# Mutating an antibody against a metallophosphoesterase family protein

The antibody covers a largely helical surface of its target, a metallophosphoesterase family protein from Eubacteriales. This surface mixes hydrophobic and charged side chains and includes the C-terminal end of the sequence shown.

Target sequence: MLPDNDHTIEIMNKTKTPIILCGHTHVQSKFINNLKCLLNPGSVGVSLFREGRTQFLILHGSKTTWSEEFVSLEYNVDDVINDMYNAKLNEHAPYWSLITETILRGGNISHGRVLSKAMELCKEKTGVCVWPDIPEEYWEQAVNEILEI

Starting antibody variable domains: VH: EVQLQESGPSLVKPSQTLSLTCSVTGDSVTSRAWSWIRKFPGNKLEYMGYIDDKGNTYYHPSLKSRISITRDTSKNQHYLQLSSVTTEDTATYYCANGFLEYWGEGTLVTVSA VL: DIVLTQSPATLSVTPGDSVSLSCRASQSVGRLLHWYQQKSHESPRLLIKYANMLSSGIPSRFSGSGSGTDFTLSINSVETEDFGMYFCQQIQEKPRTFGGGTKLEIK

All structures here are modeled, so every effect on binding is a prediction rather than a measurement. Antibody residues are marked HC (heavy chain) or LC (light chain) and numbered sequentially along each chain, while residues without a chain label belong to the target.

## Trial 1: LC p.Lys94Ile

LC Lys94, in CDR-L3, hydrogen bonds to the backbone of target Ile149. The predicted effect of replacing it with isoleucine is detrimental.

Isoleucine makes no steady contact, and HC Ala33 loses its packing against Ile149. The likely cost is a looser hold on the target's end, since a hydrocarbon side chain cannot donate a hydrogen bond. The starting design remains the running best.

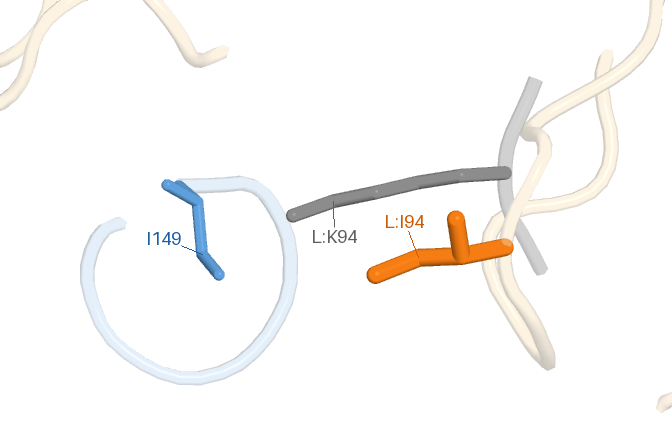
LC p.Lys94Ile beside Ile149, with the old side chain gray, the new one orange and the target blue. The close-ups each come from a single predicted structure, whose polar contacts are dashed; the discussion ignores those that don't recur across predictions.

## Trial 2: LC p.Gly30Tyr

LC Gly30, in CDR-L1, has no steady contact with the target. As a result of its mutation to tyrosine, predicted affinity is gained.

The ring lies against Thr102, Arg105, Gly106 and Gly107, where a helix gives way to a loop. Glycines leave the backbone accessible to a flat side chain, and this packing probably outweighs the accompanying loss of the LC Lys94 hydrogen bond. The mutation is carried forward.

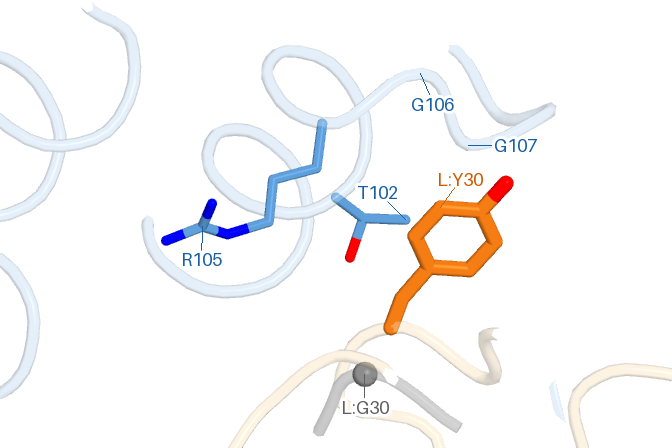
LC p.Gly30Tyr with target Thr102, Arg105, Gly106 and Gly107.

## Trial 3: HC p.Tyr50Leu

HC Tyr50, in CDR-H2, rests against Ile149. In the modeled complex, the leucine variant binds about as favorably as the running best.

Leucine only grazes Glu148, but LC Lys94 regains its bond to the Ile149 backbone, which may offset the lost packing. Tyrosine stays.

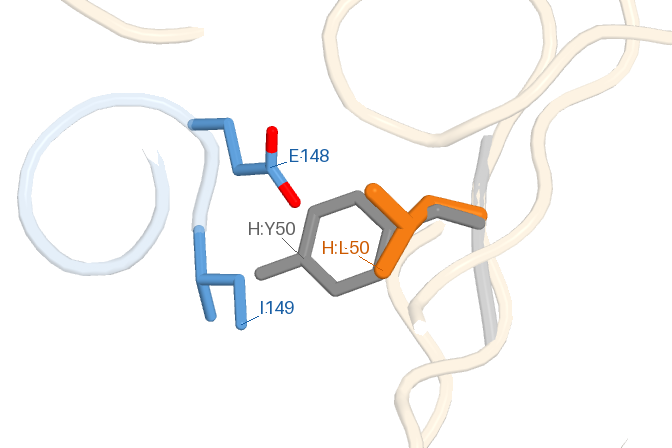
HC p.Tyr50Leu with target Glu148 and Ile149.

## Trial 4: LC p.Asn52Glu, p.Ser55Val and p.Ile91Ala

In CDR-L2, LC Asn52 hydrogen bonds to Tyr85 and LC Ser55 has no steady contact. In CDR-L3, LC Ile91 packs against Leu147 and Glu148. Together, the three mutations impair predicted binding.

Glutamate merely brushes Tyr85, valine finds no partner, and alanine scarcely reaches Leu147. LC Arg96 also loses its bond to the Glu148 backbone. Lost packing and hydrogen bonds plausibly outweigh contacts gained elsewhere, although no single mutation can be blamed. None is kept.

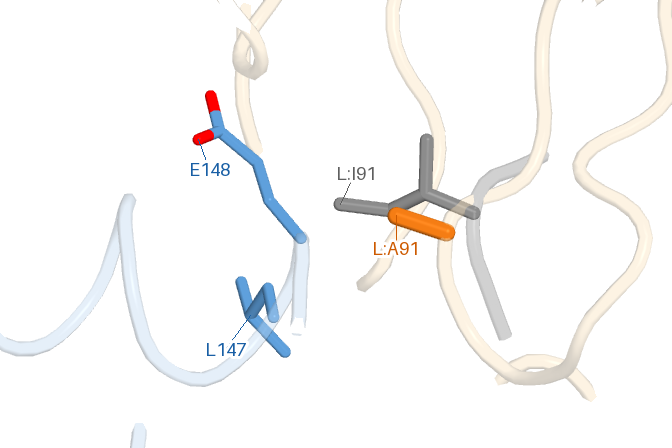
LC p.Ile91Ala with target Leu147 and Glu148.

## Trial 5: LC p.Arg96Tyr

LC Arg96, in CDR-L3, hydrogen bonds to the backbones of Leu147 and Glu148. Tyrosine here is expected to leave binding essentially as it is.

It keeps the Glu148 backbone bond and packs against that residue, perhaps compensating for the bond lost at Leu147. The running best is unchanged.

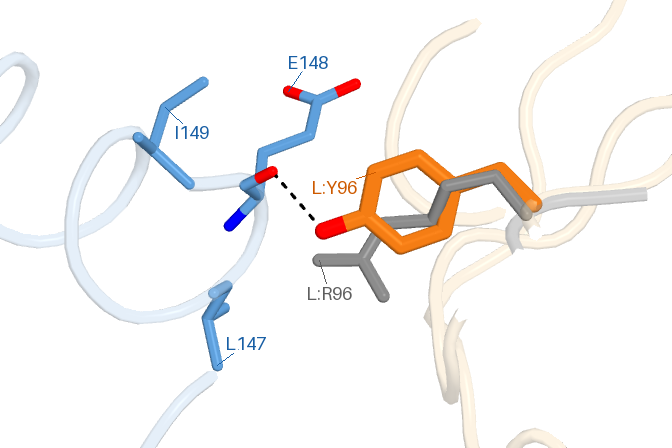
LC p.Arg96Tyr with target Leu147, Glu148 and Ile149.

## Trial 6: HC p.Asp52Glu

HC Asp52, in CDR-H2, makes no lasting target contact. With glutamate in its place, computed affinity is retained at about the level of the running best.

The longer side chain reaches Ile149, but touching a hydrophobic residue with a flexible, charged one apparently adds little. The mutation is set aside.

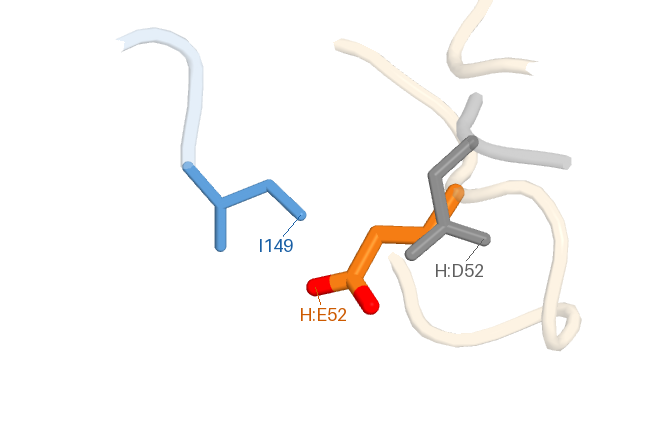
HC p.Asp52Glu with target Ile149.

## Trial 7: LC p.Asn52Ile

Isoleucine replaces LC Asn52, a hydrogen-bonding partner of Tyr85. The predicted effect on binding is neutral.

The new side chain packs against Tyr85, suggesting that a nonpolar contact with this tyrosine is worth about as much as a polar one. Asparagine stays.

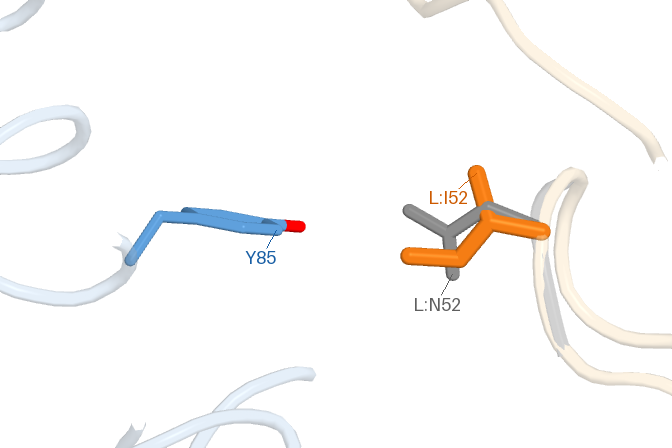
LC p.Asn52Ile with target Tyr85.

## Trial 8: HC p.Gly98Tyr with LC p.Lys94Arg and p.Arg96Glu

HC Gly98, in CDR-H3, lightly touches Glu148, LC Lys94 grazes Ile149, and LC Arg96 bonds to the Leu147 and Glu148 backbones. As a result of the three mutations, a large amount of predicted affinity is lost.

The variant cannot be placed reliably on the target, so no contacts explain the result. Glutamate might repel Glu148, or tyrosine might crowd the space around the former glycine, but these causes cannot be separated. All three mutations are dropped.

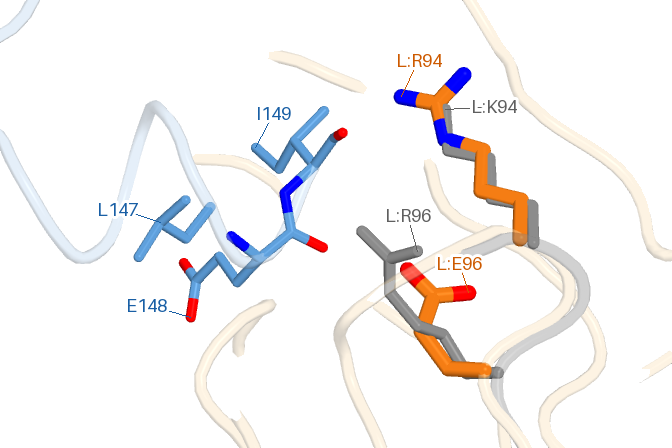
LC p.Arg96Glu and p.Lys94Arg laid onto the earlier design's pose, with target Leu147, Glu148 and Ile149.

## Trial 9: LC p.Ile91Asp

LC Ile91, which lies against Leu147 and Glu148, becomes aspartate. In the computed comparison, this variant binds far less favorably than the running best.

No dependable binding geometry emerges. A carboxylate beside a leucine and a glutamate would probably pay both for shedding water and for approaching a like charge. Isoleucine stays.

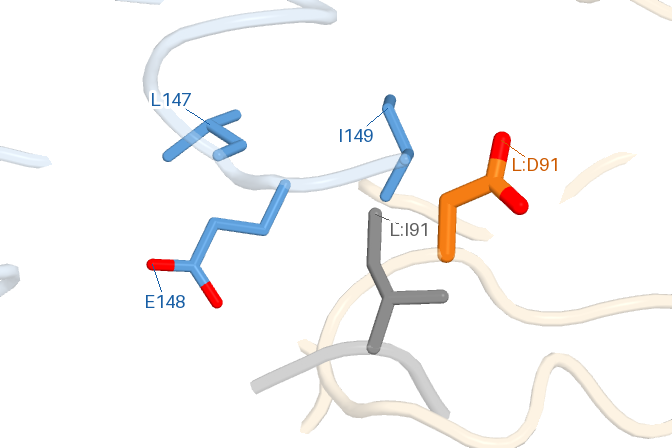
LC p.Ile91Asp with target Leu147, Glu148 and Ile149.

## Trial 10: HC p.Asp53Arg with LC p.Leu32Phe and p.Tyr50Phe

In the running best, HC Asp53 (CDR-H2) has no steady contact, and LC Leu32 (CDR-L1) just reaches Leu147. LC Tyr50 (CDR-L2) packs against Tyr95, Leu98, Val143 and Leu147 and hydrogen bonds to Asn144. The combination improves predicted binding.

HC Arg53 forms salt bridges with Glu124 and Glu145, although it approaches the positive Lys117. LC Phe32 covers Leu98, Thr102 and Leu147, while LC Phe50 keeps only Tyr95, Leu98 and Val143. Charge pairing and fuller hydrophobic packing may both help, but this trial cannot divide the credit. All three are carried forward.

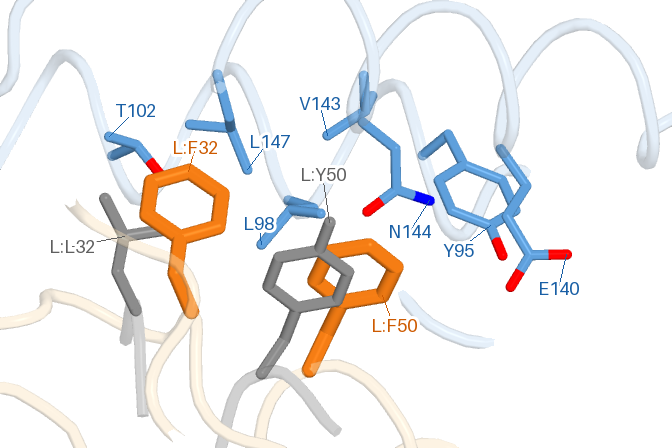
LC p.Tyr50Phe and p.Leu32Phe with target residues including Tyr95, Leu98, Thr102, Val143, Asn144 and Leu147.

## Trial 11: LC p.Arg96His

LC Arg96 now forms a salt bridge with Glu148. Histidine is expected to leave binding about the same.

Both the histidine and HC Tyr50 gain packing against Ile149, which may balance the lost charge pair. Arginine stays.

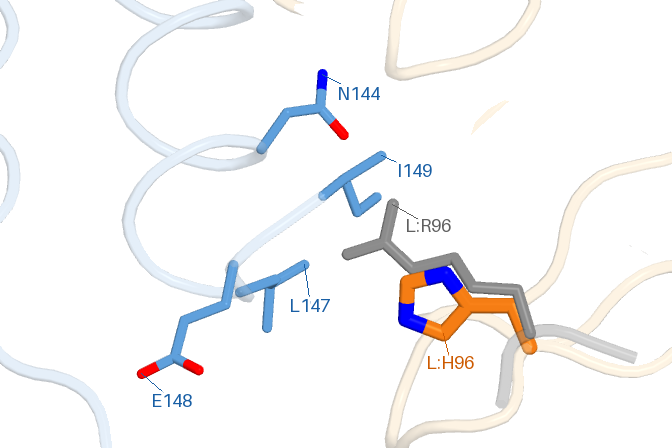
LC p.Arg96His with target Asn144, Leu147, Glu148 and Ile149.

## Trial 12: LC p.Phe32Asn

LC Phe32 spans Leu98, Thr102 and Leu147. With asparagine there, computed affinity is diminished versus the running best.

Only the Leu147 contact survives. A small amide is probably too short and too polar for this largely hydrophobic patch, and the mutation is discarded.

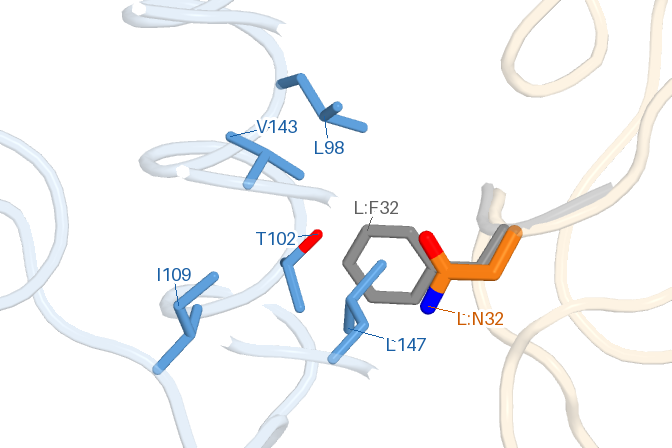
LC p.Phe32Asn with target Leu98, Thr102, Ile109, Val143 and Leu147.

## Trial 13: LC p.Phe32Leu

The original leucine replaces the same ring over Leu98, Thr102 and Leu147. The predicted effect on binding is detrimental.

Leucine also reaches only Leu147, and LC Ile91 loses its packing there. Hydrophobicity alone therefore seems insufficient without the ring's breadth. This reversion isolates LC Phe32 as a likely contributor to the gain in trial 10, and phenylalanine stays.

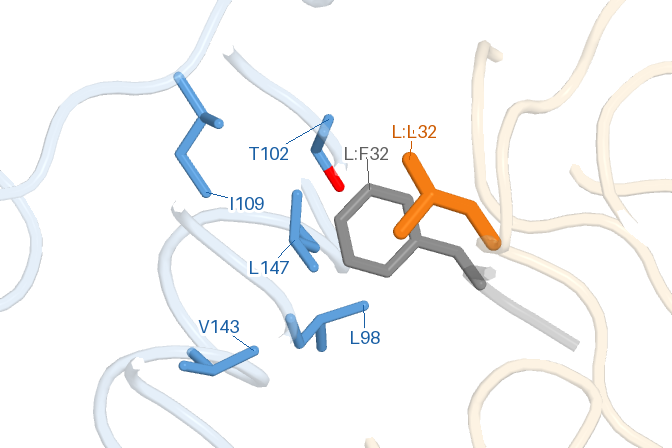
LC p.Phe32Leu with target Leu98, Thr102, Ile109, Val143 and Leu147.

## Trial 14: HC p.Tyr50Trp

HC Tyr50 now rests against Glu148. As a result of its mutation to tryptophan, predicted affinity is gained.

Tryptophan touches the same residue, so its own contacts do not explain the gain. Elsewhere, the HC Ser31 backbone bonds to Gln141 and HC Phe99 meets Glu140, suggesting that the larger ring adjusts how the heavy chain sits. The mutation is carried forward.

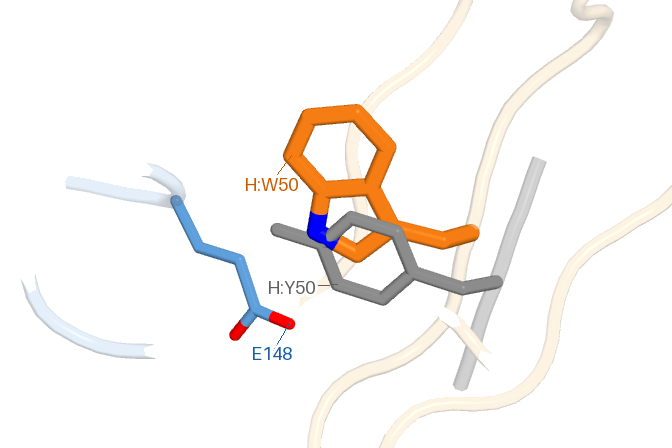
HC p.Tyr50Trp with target Glu148.

## Trial 15: HC p.Ala33Lys with LC p.Phe32Ser and p.Lys94His

HC Ala33, in CDR-H1, grazes Glu148. LC Phe32 covers Leu98, Thr102 and Leu147, and LC Lys94 bonds to the Glu148 and Ile149 backbones. In the modeled complex, the triple variant binds far less favorably than the running best.

HC Lys33 packs against Glu148 and bonds to its backbone, and LC His94 does likewise with Ile149. However, LC Ser32 has no steady contact, and the HC Ser31 bond disappears. Losing the ring is a plausible cause, given trials 12 and 13, though the other mutations may contribute. None is kept.

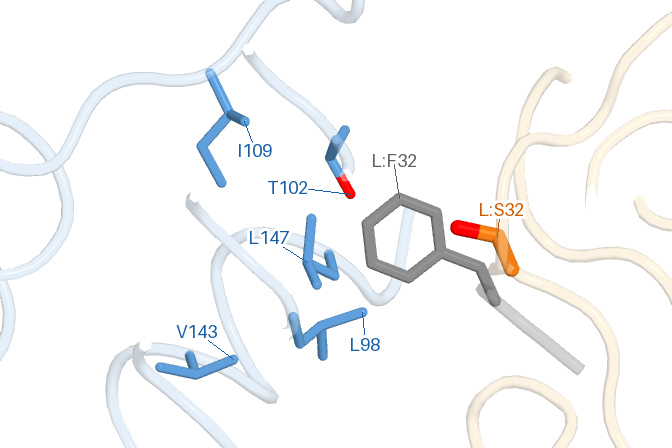
LC p.Phe32Ser with target Leu98, Thr102, Ile109, Val143 and Leu147.

## The resulting design

The overall best design combines HC p.Tyr50Trp and p.Asp53Arg with LC p.Gly30Tyr, p.Leu32Phe and p.Tyr50Phe. It is predicted to bind far better than the starting antibody, and its interface is modeled with confidence.

Final sequence: VH: EVQLQESGPSLVKPSQTLSLTCSVTGDSVTSRAWSWIRKFPGNKLEYMGWIDRKGNTYYHPSLKSRISITRDTSKNQHYLQLSSVTTEDTATYYCANGFLEYWGEGTLVTVSA VL: DIVLTQSPATLSVTPGDSVSLSCRASQSVYRFLHWYQQKSHESPRLLIKFANMLSSGIPSRFSGSGSGTDFTLSINSVETEDFGMYFCQQIQEKPRTFGGGTKLEIK

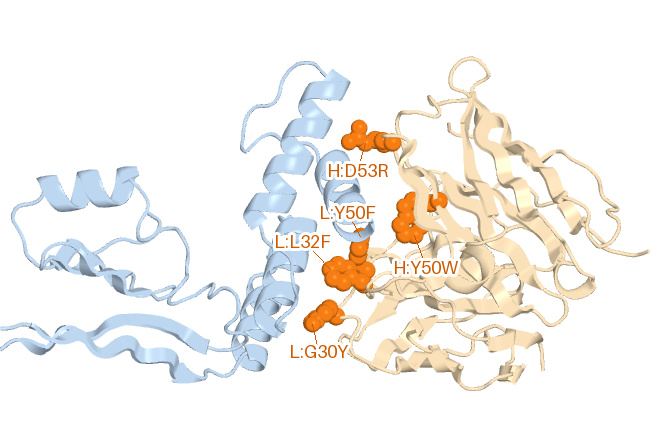
The whole final complex, with the target pale blue, the antibody pale orange and the mutated side chains as orange spheres.

## What this target wants from a binder

The predictions favor broad aromatic side chains: LC Tyr30 against Thr102 and Arg105 to Gly107, LC Phe32 across Leu98, Thr102 and Leu147, and HC Trp50 beside Glu148. They also favor a hydrophobic LC Ile91 next to Leu147 and a hydrogen-bond donor at LC position 94 for the target's terminal backbone.

LC Phe50 adds hydrophobic packing, and salt bridges join HC Arg53 to Glu124 and Glu145, LC Arg31 to Glu101, and LC Lys49 to Glu140, though none of these is tested alone. Isoleucine at LC 52, tyrosine or histidine at LC 96, and glutamate at HC 52 are tolerated without predicted gain.

The predictions argue against a smaller side chain at LC 32, a purely hydrocarbon one at LC 94 and, most strongly among single mutations, a negative charge at LC 91.